Q: The target is an ArnR1-like winged helix-turn-helix domain-containing protein from Nitrosopumilus sp.: MANPSFERKGVVKIADNLLIKLFEETKGDECESIKIDDIYSRSIISSNSKDETGLKNNVIQHLNELGDITINPKRTEISITPEGISHYKILKRIREEVK

The starting antibody Fv, numbered sequentially along each chain (H: heavy, L: light, target residues unprefixed), is: VH: EVQLVESGPGLVQPSQSLSITCTVSGFSLSRSEIHWVRQSPGKGLEWLGVIGISGDTNYNAAFISRLSITKDNSKSQVFFKMNSLQPNDTAVYYCDRSQPNGGRLIYWGQGTLVTVSA VL: DVLMTQSPLSLPVSLGDQASISCRSSQTLDNPGYQYGLEWYLQKPGQSPKLLIYKVSNRAYGVPDRFSGSGSGTDFTLKISRVEAEDLGVYYCFQGYEYPFTFGGGTKLEIK

Here is the predicted structure of the unmutated complex.
Amino acid sequence: MANPSFERKGVVKIADNLLIKLFEETKGDECESIKIDDIYSRSIISSNSKDETGLKNNVIQHLNELGDITINPKRTEISITPEGISHYKILKRIREEVK
Amino acid sequence: EVQLVESGPGLVQPSQSLSITCTVSGFSLSRSEIHWVRQSPGKGLEWLGVIGISGDTNYNAAFISRLSITKDNSKSQVFFKMNSLQPNDTAVYYCDRSQPNGGRLIYWGQGTLVTVSA
Amino acid sequence: DVLMTQSPLSLPVSLGDQASISCRSSQTLDNPGYQYGLEWYLQKPGQSPKLLIYKVSNRAYGVPDRFSGSGSGTDFTLKISRVEAEDLGVYYCFQGYEYPFTFGGGTKLEIK
Repeated sequence: MANPSFERKGVVKIADNLLIKLFEETKGDECESIKIDDIYSRSIISSNSKDETGLKNNVIQHLNELGDITINPKRTEISITPEGISHYKILKRIREEVK
Repeated sequence: EVQLVESGPGLVQPSQSLSITCTVSGFSLSRSEIHWVRQSPGKGLEWLGVIGISGDTNYNAAFISRLSITKDNSKSQVFFKMNSLQPNDTAVYYCDRSQPNGGRLIYWGQGTLVTVSA
Repeated sequence: DVLMTQSPLSLPVSLGDQASISCRSSQTLDNPGYQYGLEWYLQKPGQSPKLLIYKVSNRAYGVPDRFSGSGSGTDFTLKISRVEAEDLGVYYCFQGYEYPFTFGGGTKLEIK
């Protein structure tokens, strides 16, 4: 499905920042769970209160589709995966090289 | 370093209750799932139950009538209690830390042997 | 409950041989989502079990690439491409797909 490219770019940027924060708060420990609402509100500037829940869900779904996180059945908690740790390392390397 | 240490009574008489304390270190119990598994010559490895980060539990139905798992996050301790022990409950009991939402029993304690006298 | 049946019960091999261990579940473990619960554990003598493989085929951290997992549905296989002395022990398959989680009966890998 063709999706508006602007909305996808925003989702990807927020998802990358959330993954970095998730690694930092768990120290890369795949056995730790964090509540989605806690980490989303601390790590990511809300773009619009009316769309906040929809954007959050898209961000979480994006990370899940990449295999970067696991999500509990109630969809309230996430944990980083080994794949997410590898992705984090790539993101950090890219950011250091741009700087 | 992540550690889980089971502390149990060793010897239990038939019909008595078993209490085992799992003391954890190197991680936050408030953000971790803890599973209990036992290993016996007759039945091999058996999964007994899990306590999640919110304190919710899920028990193996074969044990649910006599099993209770609780925890105290401030003490970094998980408490396993099983009633009405019989000789076939003789086993090594483990507490395990997992990646949440599934198996992946990554960190195992050394286990504590519990013997129920015949 | 999902019954996990392993074969063989004992597997004598020479060093350098390929080893293959089978696990069959009593019901399908397919989940098109994120809940792949088929795992393999190794218990060396005197030690607690250690996770080797999760999600059917993913190696846990630090597990050598000579270990590989495969399978789908009800039939799963663990292969060791070149057995080393440190691989000695009992291998268990495990399903973390639905409660109660269950283990296979074990396969003892013996060096001969």

A: All structures and outcomes here are computed predictions, and real binding may differ.

Q: What follows from I to G at position H:53, N to Y at H:101 and R to Y at H:104?

A: The step is predicted to be very damaging. In the starting template, H:I53 packs against S33 and E77, H:N101 lies against I71 and N72, and H:R104 forms a salt bridge with E30. The variant has no reliable placement, perhaps because it loses both packing and charge pairing.

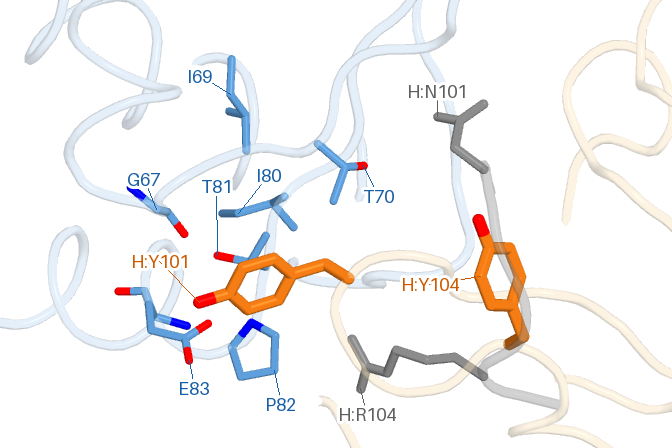
Tyrosines at H:101 and H:104 are overlaid on the earlier pose near T70 and P82, with old side chains gray, new ones orange and target residues blue. Dashes in these pictures mark polar contacts in a single prediction; the discussion ignores those that don't recur across predictions.

Q: And P to A at position H:100, with P to Y at L:32?

A: The modelled interface improves, and both substitutions enter the template. The proline rested on C31, S33 and S79. Alanine packs against E77, I78 and S79 and makes backbone hydrogen bonds with N72 and S79, plausibly helped by the amide hydrogen that proline lacks. H:D56 loses its salt bridge with K74, and neither residue at L:32 steadily touches the target.

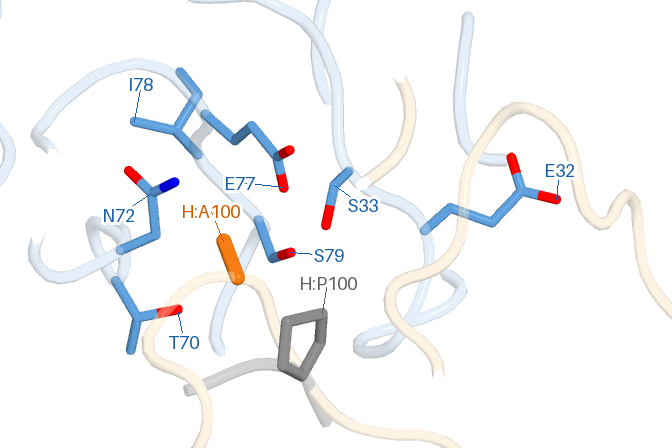
P to A at H:100 is shown with N72, E77, I78 and S79.

Q: What about R to N at position H:97, N to Q at H:101 and Y to L at L:54?

A: This is far inferior by the score, and its pose is uncertain. Neutral asparagine cannot reproduce the salt bridge from H:R97 to D29, a possible cause. H:N101 was touching T70, while L:Y54 only grazed P82 and E83.

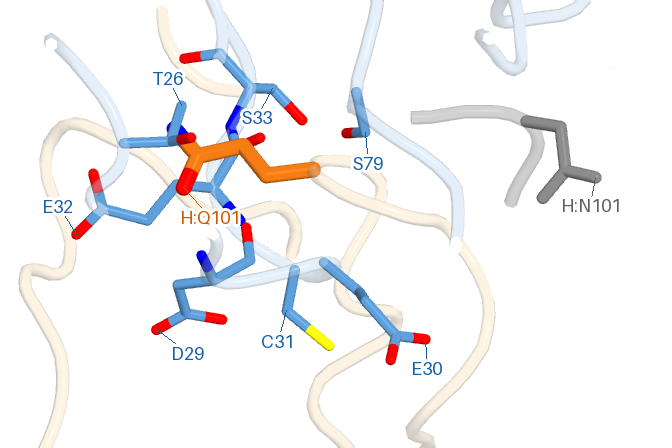
N to Q at H:101 is overlaid on the earlier pose, with C31, S33 and S79.

Q: Suppose we take S to V at position H:32, I to A at H:106 and K to F at L:55?

A: A much weaker binder is expected, with no dependable pose. Valine lacks the hydroxyl for H:S32's hydrogen bond to the C31 backbone, and alanine offers less than H:I106 to pack against C31. L:K55 was peripheral.

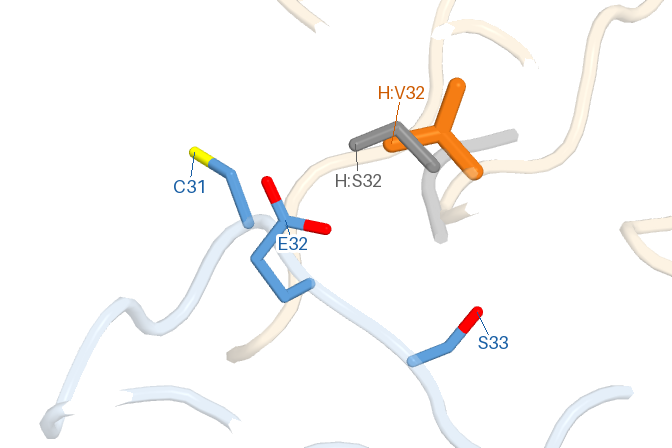
S to V at H:32 appears beside C31, E32 and S33.

Q: How about I to N at position H:53, Q to Y at H:99, A to L at H:100 and G to T at L:33?

A: The modelled interface deteriorates sharply, leaving the placement unresolved. Polar asparagine replaces an isoleucine lying across S33, I34, K35 and E77. Larger residues at H:99 and H:100 may also crowd CDR-H3 near S79.

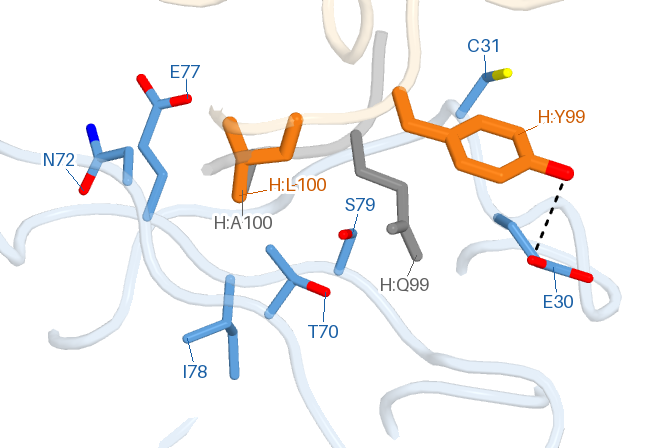
Q to Y at H:99 and A to L at H:100 are shown with E30, N72 and S79.

Q: What of R to F at position H:31, Q to E at H:99 and F to Y at L:101?

A: Together they are predicted to be highly damaging, and no convincing pose emerges. H:R31's salt bridge with E32 is forfeited, and glutamate at H:99 could repel neighbouring E30. L:F101 had packed against P73.

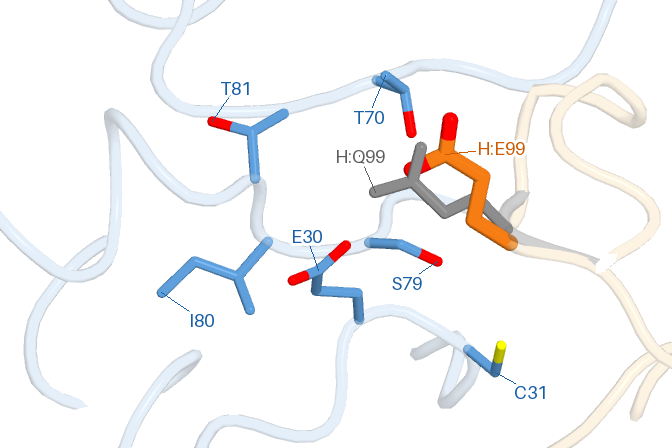
Q to E at H:99 is drawn with E30, S79 and I80.

Q: And I to A at position H:53, N to D at H:101, G to P at L:33 and Y to R at L:36?

A: By the score, this is greatly inferior. H:A53 merely brushes E77, where isoleucine covered the stretch from S33 to K35 as well, so lost packing is a likely contributor. H:D101 still meets T70, but both light-chain positions lose their faint contact with N64.

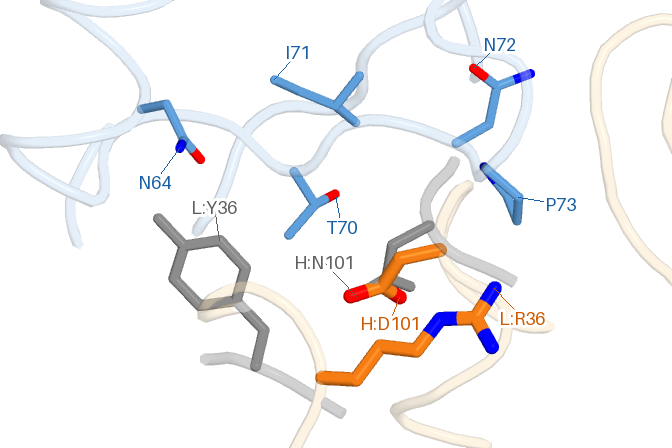
N to D at H:101 and Y to R at L:36 appear with N64 and T70.

Q: What happens with Q to E at position H:99, A to L at H:100, N to Y at H:101 and Y to S at L:99?

A: Predicted binding is far weaker, with no trustworthy pose. CDR-H3 gains bulk along the target's strands and negative charge near E30, while L:99 gives up the ring that lay against P73. Any of these could matter.

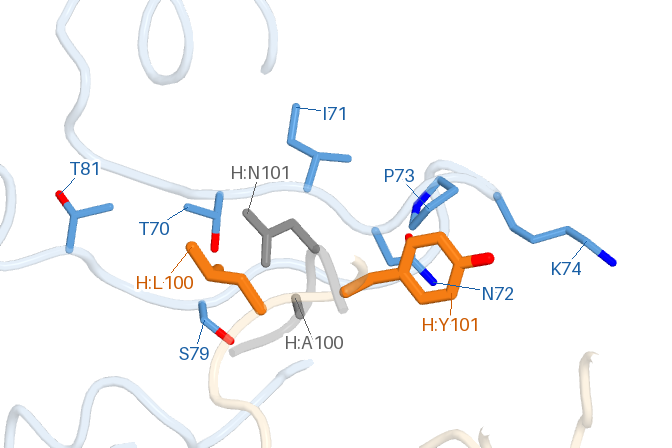
A to L at H:100 and N to Y at H:101 are overlaid on the earlier pose, with T70, N72 and S79.

Q: How do R to V at position H:31, I to Q at H:53, S to Y at H:54 and N to D at H:58 fare?

A: The modelled interface deteriorates badly, and its geometry is unclear. The replaced residues supplied the E32 salt bridge, the packing around I34, and hydrogen bonds to K35 and K74, respectively. Their effects cannot be separated.

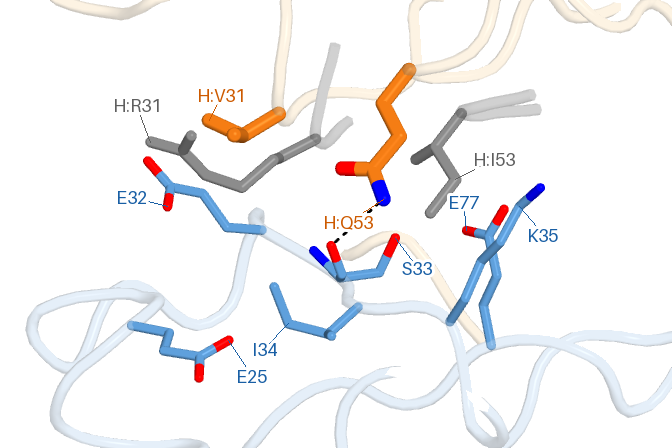
R to V at H:31 and I to Q at H:53 are shown with E32, I34 and E77.

Q: What about G to V at position H:52, Q to A at H:99 and N to G at H:101?

A: This step is predicted to be advantageous and becomes the template. Valine packs against E77, which glycine hardly reached. H:99 loses its hydrogen bond to the I80 backbone and, like H:101, now touches the target only lightly. However, H:A100 gains backbone hydrogen bonds to S33 and T70, and H:R104 also bonds to T70. Smaller neighbours may let the loop settle better.

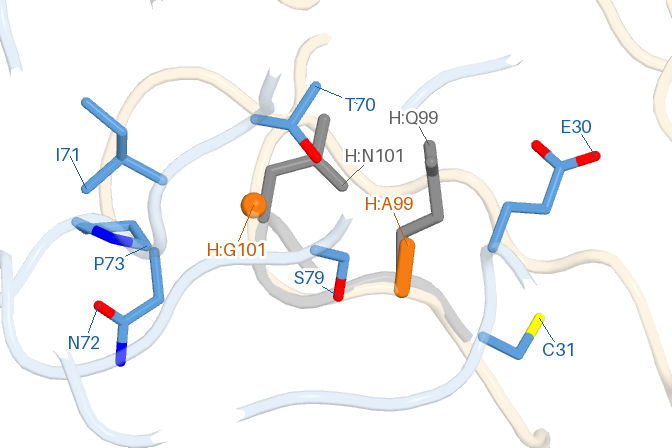
Q to A at H:99 and N to G at H:101 appear with E30, T70 and N72.

Q: And R to K at position H:31, with R to G at H:97?

A: A far weaker binder is expected, with no settled pose. Lysine keeps the charge, but may not match H:R31's combined bonding to E32 and the E25 backbone. Glycine cannot pair with D29 or pack against C31 as H:R97 does.

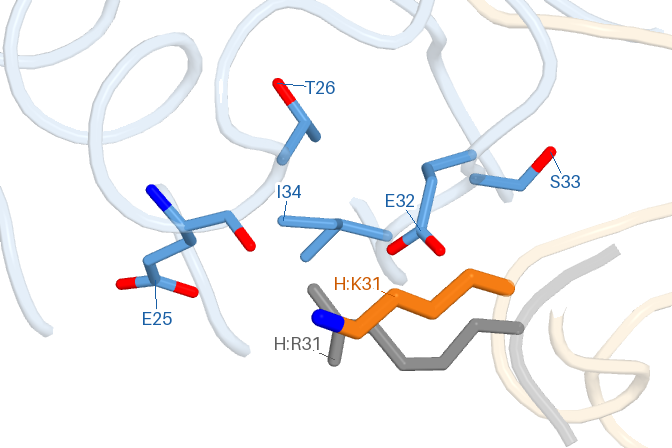
R to K at H:31 is overlaid on the earlier pose, with E25 and E32.

Q: What comes of E to L at position H:33, N to K at L:31, G to F at L:33 and Q to M at L:35?

A: The variant is superior by the score, so the template takes all four. Leucine removes a negative charge close to E77, probably easing repulsion. None of the new light-chain residues makes steady contact, and L:33 loses a backbone hydrogen bond to N64. H:S54 and H:G101 gain backbone hydrogen bonds to E77 and T70, respectively, while H:A100 loses those to S33 and T70.

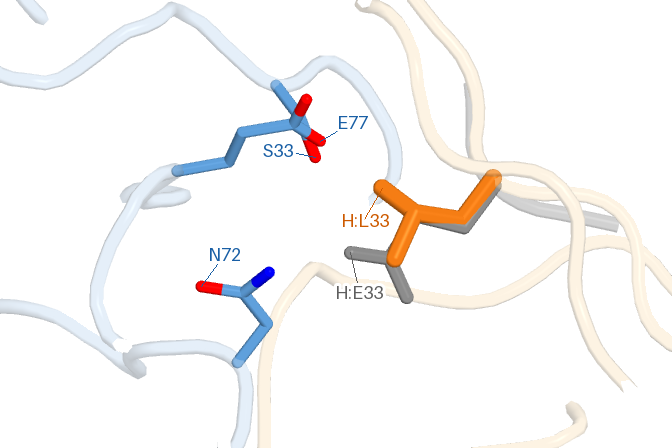
E to L at H:33 is drawn with S33, N72 and E77.

Q: How about A to H at position H:100, I to R at H:106 and K to A at L:55?

A: The predicted damage is large, and the placement is unreliable. Histidine may not fit where alanine nestles against I71 and I78. Arginine replaces a nonpolar side chain against E30 and C31, while L:K55 only skimmed E83.

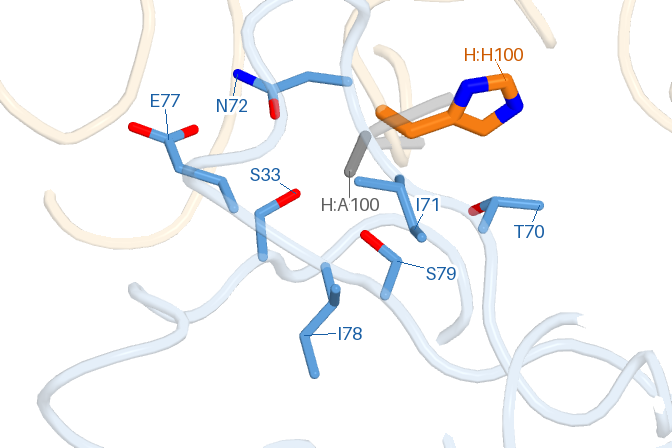
A to H at H:100 is shown with I71, N72, I78 and S79.

Q: And Y to F at position L:36, with Y to G at L:99?

A: The modelled interface deteriorates greatly. L:Y36 packed against T70 and hydrogen-bonded to the I71 backbone, whereas phenylalanine, lacking the hydroxyl, lies against P73. Glycine at L:99 loses the packing with P73 and K74. Either loss could explain the result.

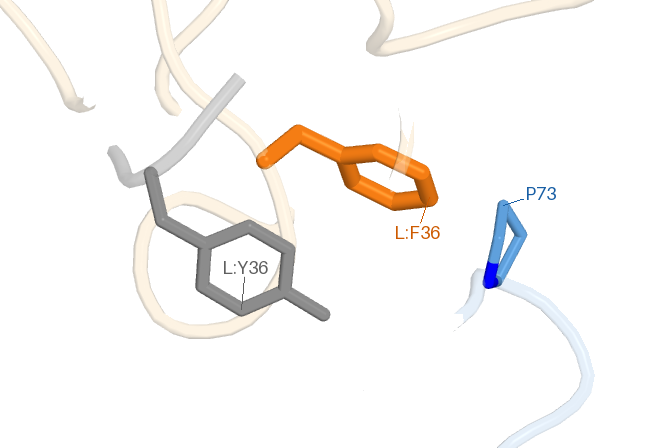
Y to F at L:36 appears beside P73, with the old binder overlaid on the new pose.

Q: What about G to L at position H:101, I to F at H:106 and Y to F at L:34?

A: This is expected to bind much more weakly. Leucine packs against T70 but loses glycine's backbone hydrogen bond there. H:F106 retains C31 but not E30, and L:34 shifts from N64 and E65 to E65, L66 and G67. These modest changes do not clearly explain so large a drop.

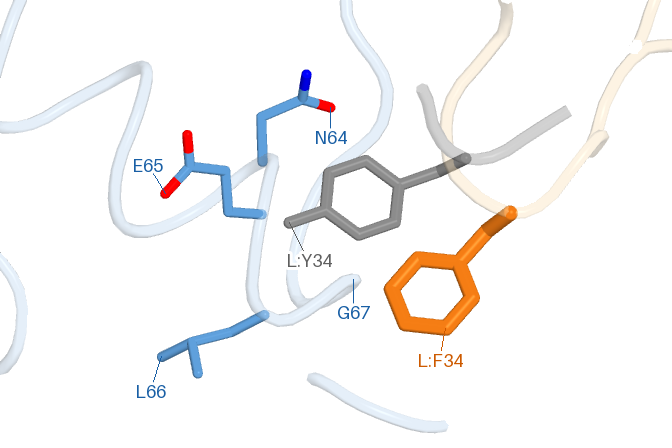
Y to F at L:34 is drawn with N64, E65, L66 and G67.

Q: What follows from I to Y at position H:53 and Y to S at L:99?

A: The pair is far inferior by the score, with no credible pose. Tyrosine may fit poorly in isoleucine's place between I34 and E77, and serine cannot cover P73 and K74 as L:Y99 does.

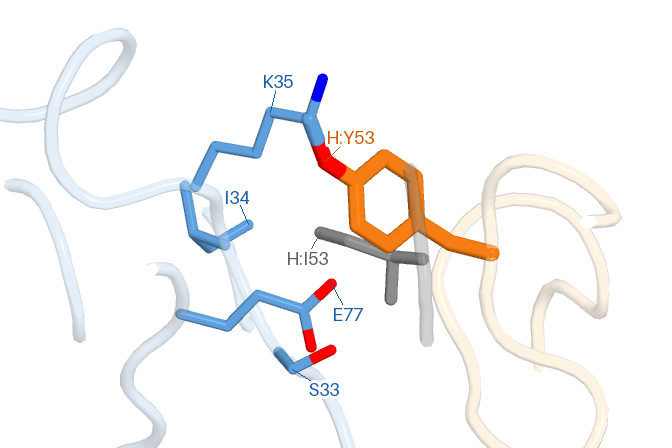
I to Y at H:53 is shown with S33, I34, K35 and E77.

Q: Which design is best overall?

A: The template combining the substitutions from steps 2, 10 and 12 has a confidently modelled interface and is far superior to the start by the score: VH: EVQLVESGPGLVQPSQSLSITCTVSGFSLSRSLIHWVRQSPGKGLEWLGVIVISGDTNYNAAFISRLSITKDNSKSQVFFKMNSLQPNDTAVYYCDRSAAGGGRLIYWGQGTLVTVSA VL: DVLMTQSPLSLPVSLGDQASISCRSSQTLDKYFYMYGLEWYLQKPGQSPKLLIYKVSNRAYGVPDRFSGSGSGTDFTLKISRVEAEDLGVYYCFQGYEYPFTFGGGTKLEIK

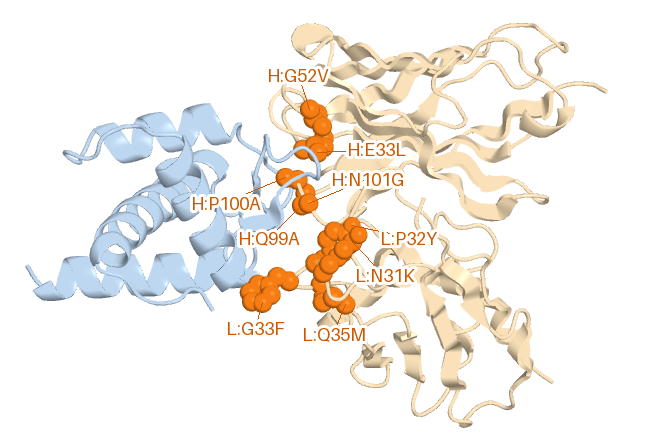
The whole complex shows the target in pale blue, the binder in pale orange and the changed side chains as orange spheres.

Q: What does this target want from a binder?

A: The predictions favor arginines at H:31, H:97 and H:104 facing the acidic loop of D29, E30 and E32, with H:I106 and H:Y107 against C31. They favor small residues from H:99 to H:101, with backbone hydrogen bonds to T70, N72 and S79. Near E77, the preference is for aliphatic side chains at H:33, H:52 and H:53. Tyrosines at L:34, L:36 and L:99, with H:N58 and L:F101, cover N64, E65, T70, P73 and K74.

They disfavor bulk at the CDR-H3 tip, negative charge near E30 or E77, and replacing H:I53 or the contacting arginines and tyrosines. Because every step combines substitutions, each individual preference remains an inference.